Side-chain substitutions in a nanobody directed at a DUF6616 family protein

The target was a DUF6616 family protein from an unclassified Methylobacterium.

Target sequence: MSHYLIELYTAKPAWLALSQDEREHFLSAIDSAMPLLSKAGVEPMTFGRVDPSQRHPASHSFYAVWRCRDEAALEALVSGIAQSGWHDHFDTINACGEGVGLIDHLSQLGDLA

Starting nanobody, numbered sequentially along the chain: QVKLQQSGGGLVQPGGSLRLSCAASESIANAFAVGWYRQAPGNQRELVATILIAGLEVYADSVKGRFTISRDNAKNTVYLQMNNLEPGDTAVYYCNLFGRKGPYTLVNYWGQGTQVTVSS

Modelled complex:
């Protein structure tokens, strides 16, 4: 069963203080890791800016959605992001876990104690 | 600068076994990936097996069930046990470490290469 990572994040002052060259090096390191992560079953699904005009908006600036083949691929992705230094530069919250279909999810909500 | 020193390899008959070793000059415990690639003449270098951060092992489909990757973090060494070798496994095998170089850069480090030849 597929697993998912959803990230919401905002640049920290440490990121804003970097030069363009330093930012480019950091971002290109992420790009360099993608072929191995892909072989491990990590799929970058979509990335975007949070639209603050919608109802109940997140306070963060950006979002990312990743699909992982299994729990092991999810752990590799989460651990890799943490080891990259990402959290030194981006204030991030994560939601991750096993995906289910809508009908099964409605049952999860209905069964809450 | 990480140095990767390979050992093992050689000539073996089909069905035989070999074990490759690769010793790193620095710790491999926090590498993003450490493992093995191979290159046959006229082909691109291809993944054989690697251990990702968090311990996930990734194998090429062509070697699954026959090859086993392992590591010994205390010795900064990664191993490739190759069983039931086939002529199609003939290639130069390269140890690879994918890791940080400074705070903003990931780089690939490569060993010198070890020839593996499988022929009757």
């Amino acid at each position: 069963m597929s697993h998912y990572l959803i990230e919401l994040y905002t640049a920290k002052p440490a990121w804003l203080a970097l030069s363009q060259d330093e930012r480019e090096h950091f971002l290109s390191a992420i790009d360099s890791a993608m072929p191995l992560l892909s072989k491990a079953g990590v799929e970058p699904m979509t990335f975007g800016r949070v639209d603050p005009s919608q109802r109940h908006p997140a306070s963060h600036s950006f979002y990312a959605v990743w699909r992982c083949r299994d729990e092991a691929a999810l752990e590799a992705l989460v651990s890799g992001i943490a080891q990259s230094g990402w959290h030194d530069h981006f204030d991030t919250i994560n939601a991750c876990g096993e995906g289910v279909g809508l009908i099964d999810h409605l049952s999860q909500l209905g069964d809450l104690a | 600068q990480v140095k990767l020193q390979q050992s093992g390899g050689g000539l073996v008959q089909p069905g035989g076994s070999l074990r490759l070793s690769c010793a790193a000059s620095e710790s491999i415990a926090n590498a993003f990936a450490v493992g093995w690639y191979r290159q046959a003449p006229g082909n691109q270098r291809e993944l054989v097996a690697t251990i990702l951060i968090a311990g996930l092992e990734v194998y090429a489909d062509s070697v699954k069930g026959r090859f086993t990757i392992s590591r010994d973090n205390a010795k900064n060494t990664v191993y490739l046990q190759m069983n039931n070798l086939e002529p199609g496994d003939t290639a130069v095998y390269y140890c690879n470490l994918f890791g940080r170089k400074g705070p903003y850069t990931l780089v690939n480090y490569w060993g010198q290469g070890t020839q593996v030849t499988v022929s009757s």

All structures and changes in affinity described here were computed predictions, and none was measured in an assay.

The variant F32Y/L56P had lower predicted affinity than the starting design, its parent. The binder's Phe32, in CDR1, had rested against target Gly80, Gln83 and Ser84, whereas tyrosine touched Ala33 and Gly80 and gained no hydrogen bond for its hydroxyl. In CDR2, proline exchanged the leucine's contact with target Ala40 for one with Ala76. Either substitution could have been responsible.

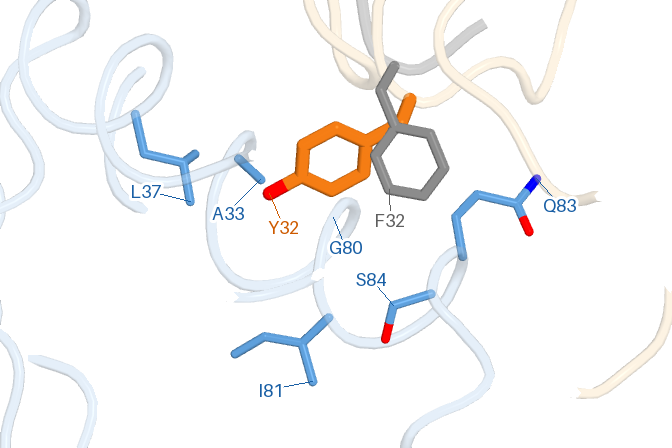
F32Y near target Ala33, Gly80, Gln83 and Ser84, with the old side chain gray, the new one orange and target residues blue. These views use one predicted model apiece and draw its polar contacts as dashes; the text goes by what most predictions agree on, which may be fewer bonds.

Predicted affinity decreased with I53S/F98D. Serine in CDR2 gave up the isoleucine's contact with target Gln83 but hydrogen-bonded to the backbone of Ala76 and Gly80. The binder's Phe98, in CDR3, had covered target Ser32, Ala33 and Leu36, while aspartate found no stable partner, and binder Tyr104 lost part of its hold. A carboxylate probably suited this largely nonpolar patch poorly, although its effect was not isolated.

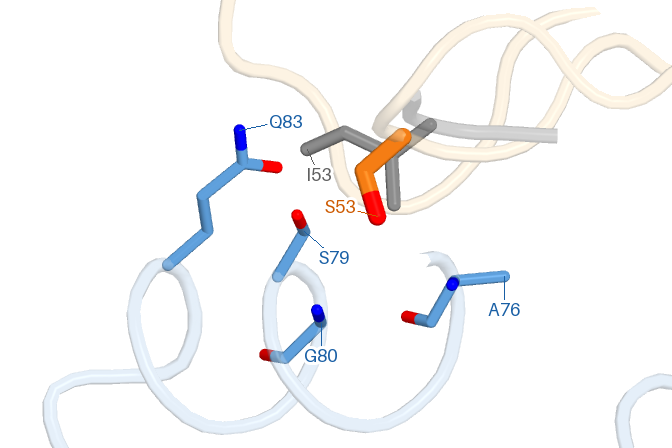
I53S beside target Ala76, Ser79, Gly80 and Gln83.

L52V/Y104H also lowered predicted affinity. The binder's Tyr104, in CDR3, had lain against target Leu18, Glu22, Phe26 and His89, with a backbone hydrogen bond to Phe26. Histidine kept only Leu18 and His89, hydrogen-bonding to the latter. Binder position 52, in CDR2, was marginal with either side chain, but binder Leu56 and Phe98 each lost a contact, suggesting a wider loosening.

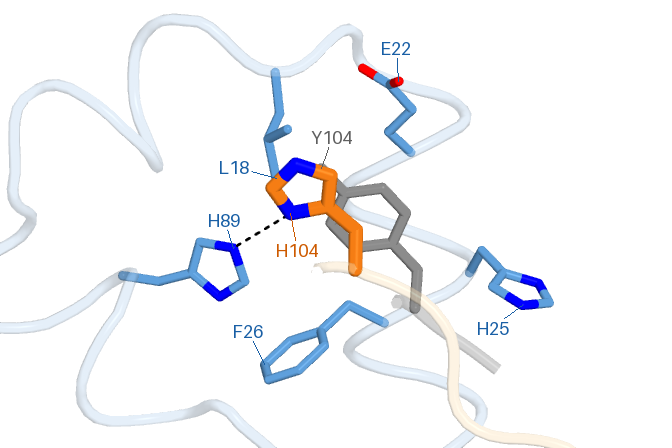
Y104H among target Leu18, Glu22, His25, Phe26 and His89.

With L52T/Y104S, predicted affinity fell sharply. Serine replaced the binder's aromatic ring near target Phe26, and threonine put a hydroxyl where leucine had grazed target Leu36, Ala40 and Ala76. The complex could not be modelled reliably, so no new contacts were available to explain the loss.

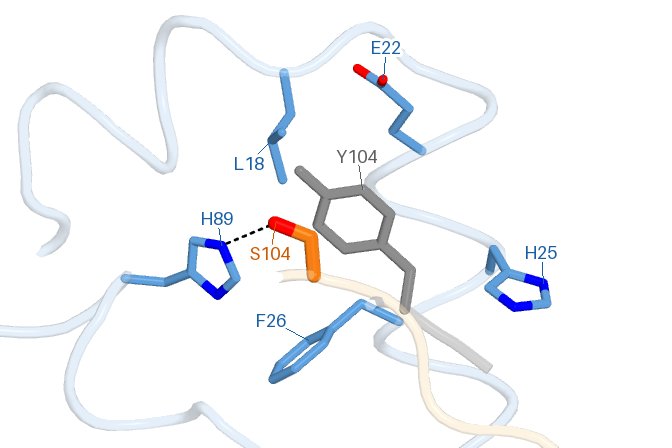
Y104S with target Leu18, Glu22, His25, Phe26 and His89.

The single substitution L56F made predicted affinity much lower. The binder's leucine had sat between target Ala40 and Ala72, and no dependable binding mode emerged with phenylalanine. Since both side chains are hydrophobic, the likely difficulty was shape, with a broad, rigid ring fitting badly between the two helical alanines.

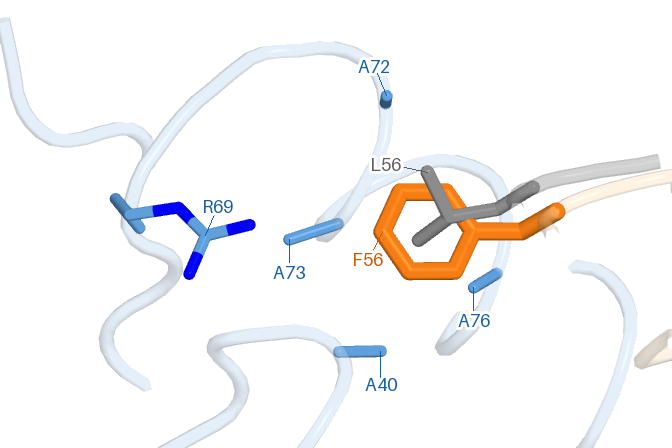
L56F near target Ala40, Ala72 and Ala76.

L52I/F98A brought a large decrease in predicted affinity. Alanine removed the binder's ring from target Ser32, Ala33 and Leu36, and isoleucine moved the branch at position 52 closer to the backbone. Lost nonpolar coverage was a plausible cause, but the placement of the nanobody was uncertain and the two effects could not be separated.

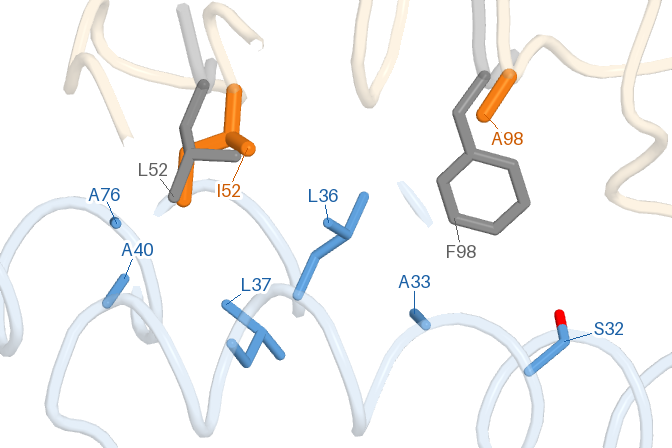
L52I/F98A with target Ser32, Ala33, Leu36 and Ala40.

Y104G increased predicted affinity and became the parent. Glycine surrendered the tyrosine's contacts and only brushed target Ser84, but the rest of CDR3 rearranged. Binder Arg100 reached target Gly85 and formed a salt bridge with Asp88, and binder Thr105 settled against target Phe26, while binder Leu106 left target Ala29. Glycine's backbone freedom may have allowed a better loop conformation, one worth more than the tyrosine's many contacts.

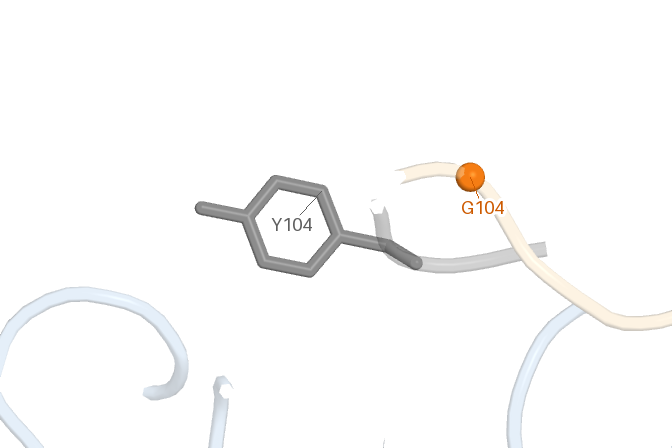
Y104G, with the old binder laid onto the new pose and no target residue close enough to be drawn.

Predicted affinity was far lower for N30M/T105M. In CDR1, methionine kept the asparagine's backbone hydrogen bond to target Gln83 and added side-chain contact there. Binder Met105 lay against target His25, where threonine had met Phe26. Binder Phe98 and Leu106 also gained interactions, so the contacts did not readily explain the decrease.

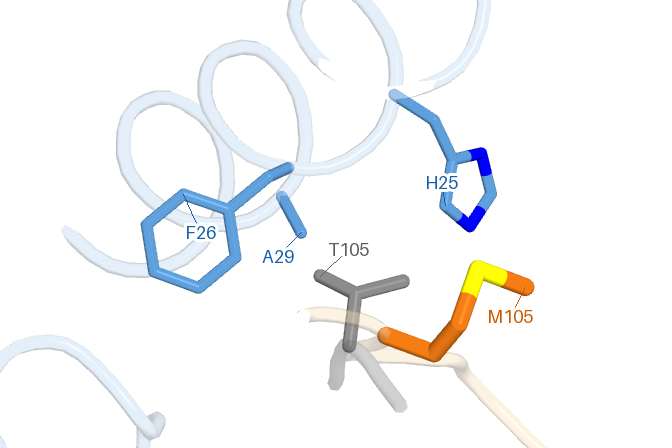
T105M beside target His25, Phe26 and Ala29.

R100T/L106A decreased predicted affinity. The binder's Arg100 had hydrogen-bonded to the backbone of target Gln83, lain along Ser84 and Gly85, and paired with Asp88. Threonine, short and uncharged, kept none of these. Binder Ala106 touched target Ala29 instead of Ser84, and binder Thr105 lost target Phe26. The missing arginine seemed the likelier cause, though the pair did not establish it.

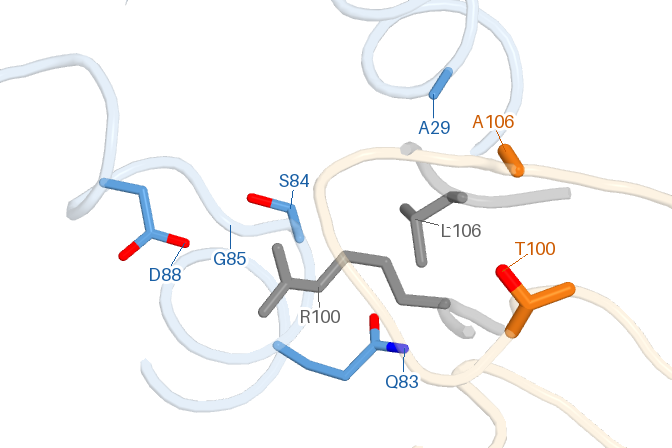
R100T/L106A with target Ala29, Gln83, Ser84, Gly85 and Asp88.

For I53V/P103R, predicted affinity was higher, and both substitutions were carried forward. Valine preserved the isoleucine's contacts with target Ser79 and Gln83. Arginine in CDR3, like the proline before it, scarcely reached target Asp88 and made no salt bridge. Binder Arg100 gained contact with target Gln83, while binder Asn30 lost its hydrogen bond there. These small shifts did not account clearly for the gain.

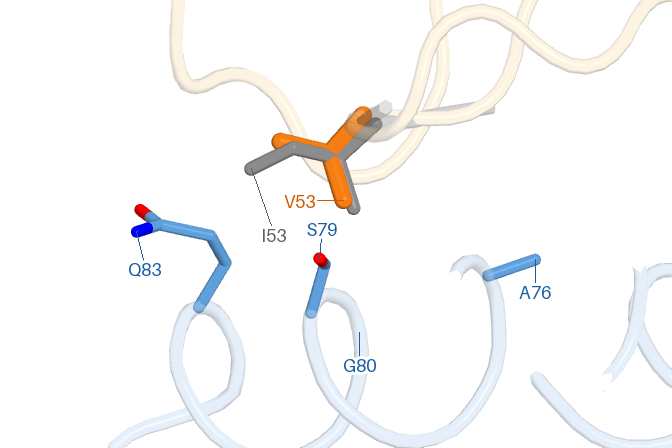
I53V beside target Ala76, Ser79, Gly80 and Gln83.

R100N alone caused a steep drop in predicted affinity. Asparagine hydrogen-bonded to the backbone of target Gln83 but lost the arginine's contacts with Ser84 and Gly85 and its salt bridge to Asp88. Binder Thr105 again lost target Phe26, and new contacts by binder Leu52, Phe98 and Leu106 did not compensate. The site apparently needed both length and positive charge.

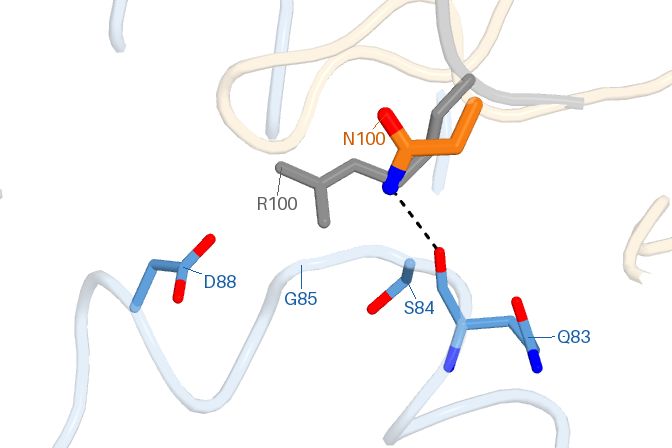
R100N with target Gln83, Ser84, Gly85 and Asp88.

Predicted affinity rose with V58L/T105G, which became the parent. In CDR2, leucine kept the valine's contacts with target Lys39 and Ala40 and extended to Leu36. Binder Leu52 also engaged Leu36, the backbone of binder Tyr59 hydrogen-bonded to Lys39, and binder Phe98 met target Ser32. Binder Gly105 retained little contact with target Phe26, and binder Leu56 lost target Ala72. Fuller burial of Leu36 may have helped, as may the added flexibility in CDR3.

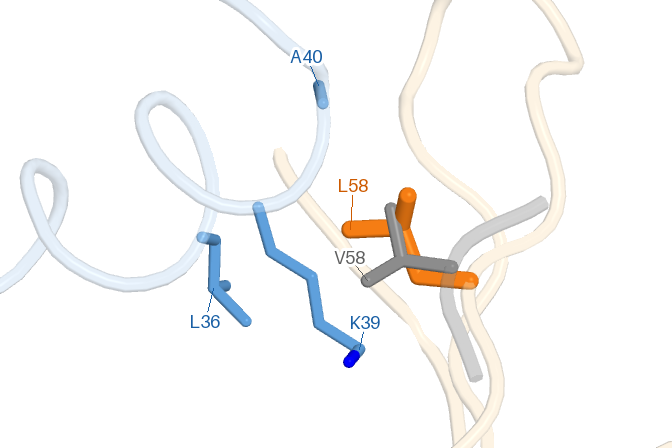
V58L against target Leu36, Lys39 and Ala40.

L52S/F98M had much lower predicted affinity than this parent. Serine lost the leucine's contact with target Leu36, and binder Leu58 lost that partner too. Methionine kept target Ala33 but not Ser32, both of which the phenylalanine had covered. Together the substitutions appeared to thin the hydrophobic cover over this helix.

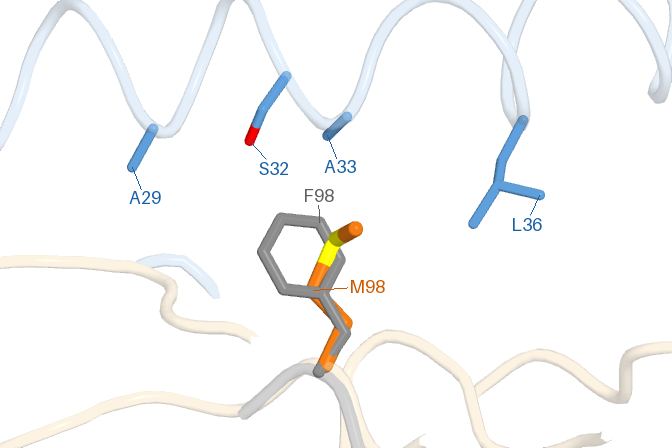
F98M near target Ala29, Ser32, Ala33 and Leu36.

A large decrease in predicted affinity followed N30W/F32I. In the parent, binder Phe32 spanned two helices, touching target Ala33, Leu37 and Gly80, whereas isoleucine met only Gln83 and Ser84. Binder Trp30 replaced the asparagine's contact with Gln83 by a backbone hydrogen bond. CDR3 shifted as well, with binder Leu106 gaining contacts and Gly104 losing a backbone hydrogen bond to target His25. Loss of the bridging ring probably contributed.

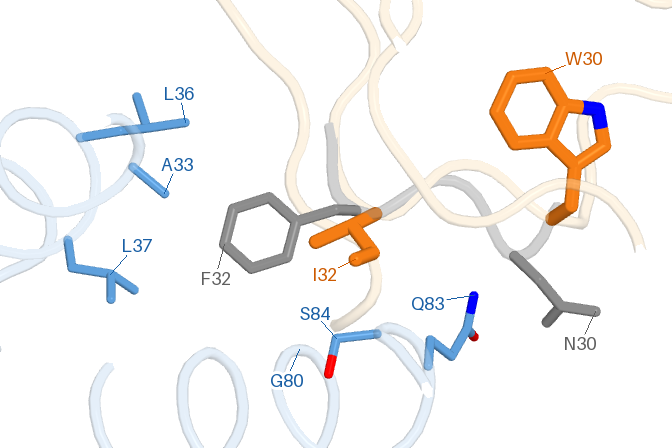
N30W/F32I with target Ala33, Leu37, Gly80, Gln83 and Ser84.

Predicted affinity was far lower with L58G/R100V. Glycine removed the binder side chain covering target Leu36, Lys39 and Ala40, and valine could offer no charge to target Asp88. No trustworthy complex was obtained, consistent with weakening two separate parts of the interface at once.

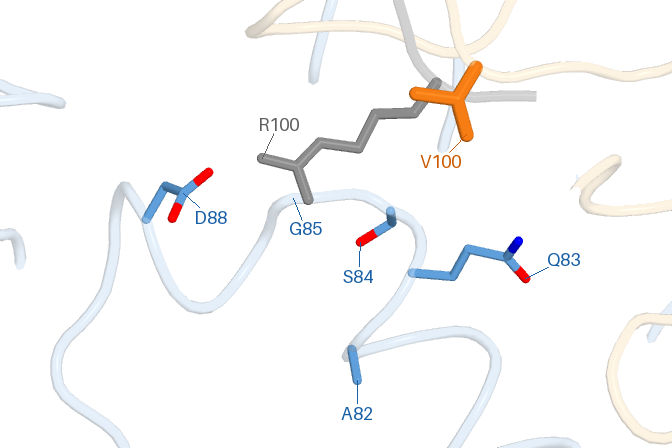
R100V near target Gln83, Ser84, Gly85 and Asp88.

L58N lowered predicted affinity. Asparagine hydrogen-bonded to the backbone of target Leu36 and still touched Lys39, but it lost the leucine's nonpolar contacts with Leu36 and Ala40. Binder Leu47, in the framework, also lost Lys39. Although binder Phe32, Leu56 and Phe98 gained contacts, an amide seemed a poor exchange for a hydrocarbon of similar size.

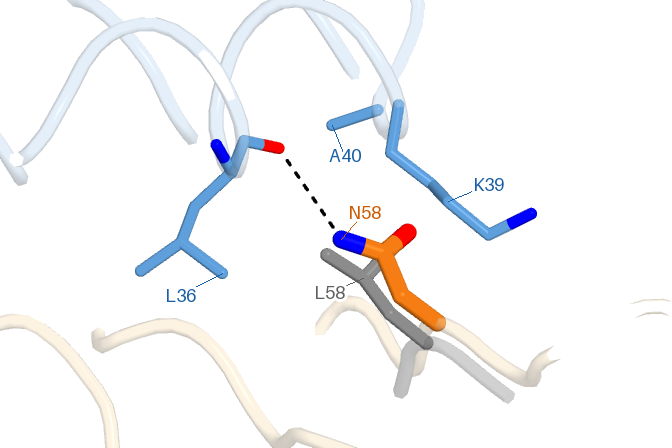
L58N against target Leu36, Lys39 and Ala40.

With F32T, predicted affinity decreased greatly. Threonine lost the ring's contacts with target Ala33, Leu37 and Gly80 and only grazed Gln83. Binder Gly104 lost its bond to target His25, and a new salt bridge from binder Asp61 to target Lys39 did not offset the losses. The small side chains of Ala33 and Gly80 presumably left a hollow that phenylalanine filled and threonine could not.

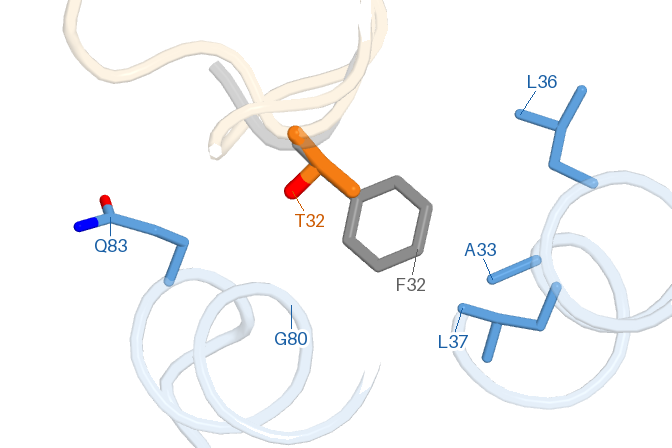
F32T among target Ala33, Leu36, Leu37, Gly80 and Gln83.

Y59F/G104R left predicted affinity essentially unchanged, and the parent was retained. Binder Phe59 kept the hydrogen bond to target Lys39, as expected for a backbone interaction. Binder Arg104 lost the glycine's bond to target His25, while binder Arg103 gained contact with target Leu18 and a salt bridge to Glu22. These changes may have balanced one another.

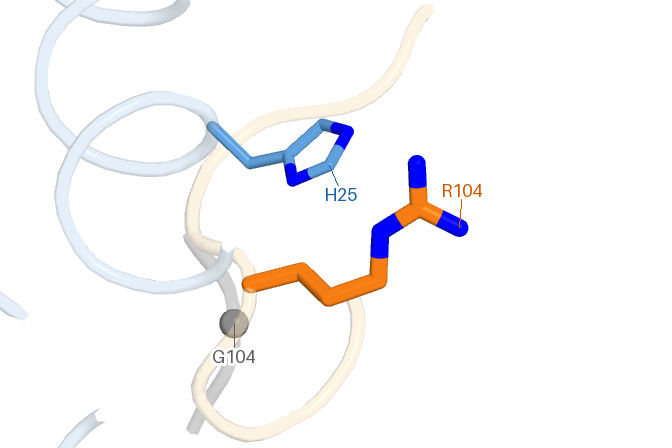
G104R beside target His25.

The best design overall carried I53V, V58L, P103R, Y104G and T105G. Its predicted affinity was much higher than that of the starting nanobody, and its interface was modelled with confidence.

Final sequence: QVKLQQSGGGLVQPGGSLRLSCAASESIANAFAVGWYRQAPGNQRELVATILVAGLELYADSVKGRFTISRDNAKNTVYLQMNNLEPGDTAVYYCNLFGRKGRGGLVNYWGQGTQVTVSS

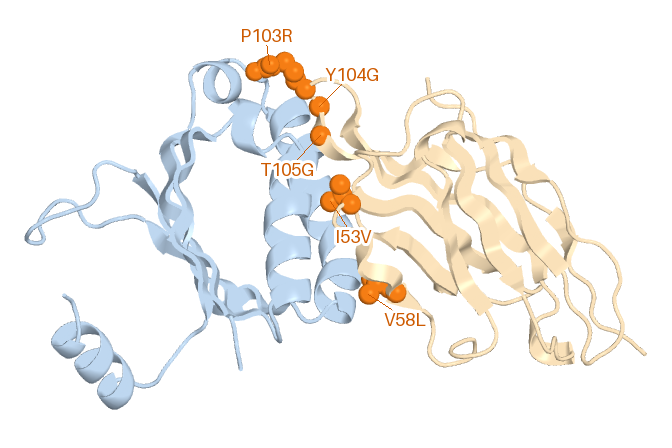
The whole final complex, with the target pale blue, the binder pale orange and side chains that differ from the start as orange spheres.

Taken together, the predictions favored hydrophobic cover over the target's helices, with one charged anchor alongside. At binder position 32 they favored phenylalanine, bridging target Ala33, Leu37 and Gly80. They favored leucine at binder positions 56 and 58, over target Leu36, Lys39 and Ala40, with valine sufficient at 53 against target Ser79 and Gln83. Every variant that replaced binder Leu52 or Phe98 had lower predicted affinity, although neither was changed alone. The anchor was binder Arg100, long enough to run past target Ser84 and Gly85 and pair with Asp88.

At binder position 104, glycine was preferred to tyrosine, though arginine was later tolerated alongside Y59F. Val53, Arg103 and Gly105 of the binder arrived in paired substitutions, so their individual value remained uncertain. The predictions argued against a small polar residue at binder position 32, an aromatic ring at 56, an amide at 58 and short, neutral residues at 100. New hydrogen bonds or salt bridges did not rescue variants that had given up the main hydrophobic contacts or the arginine anchor.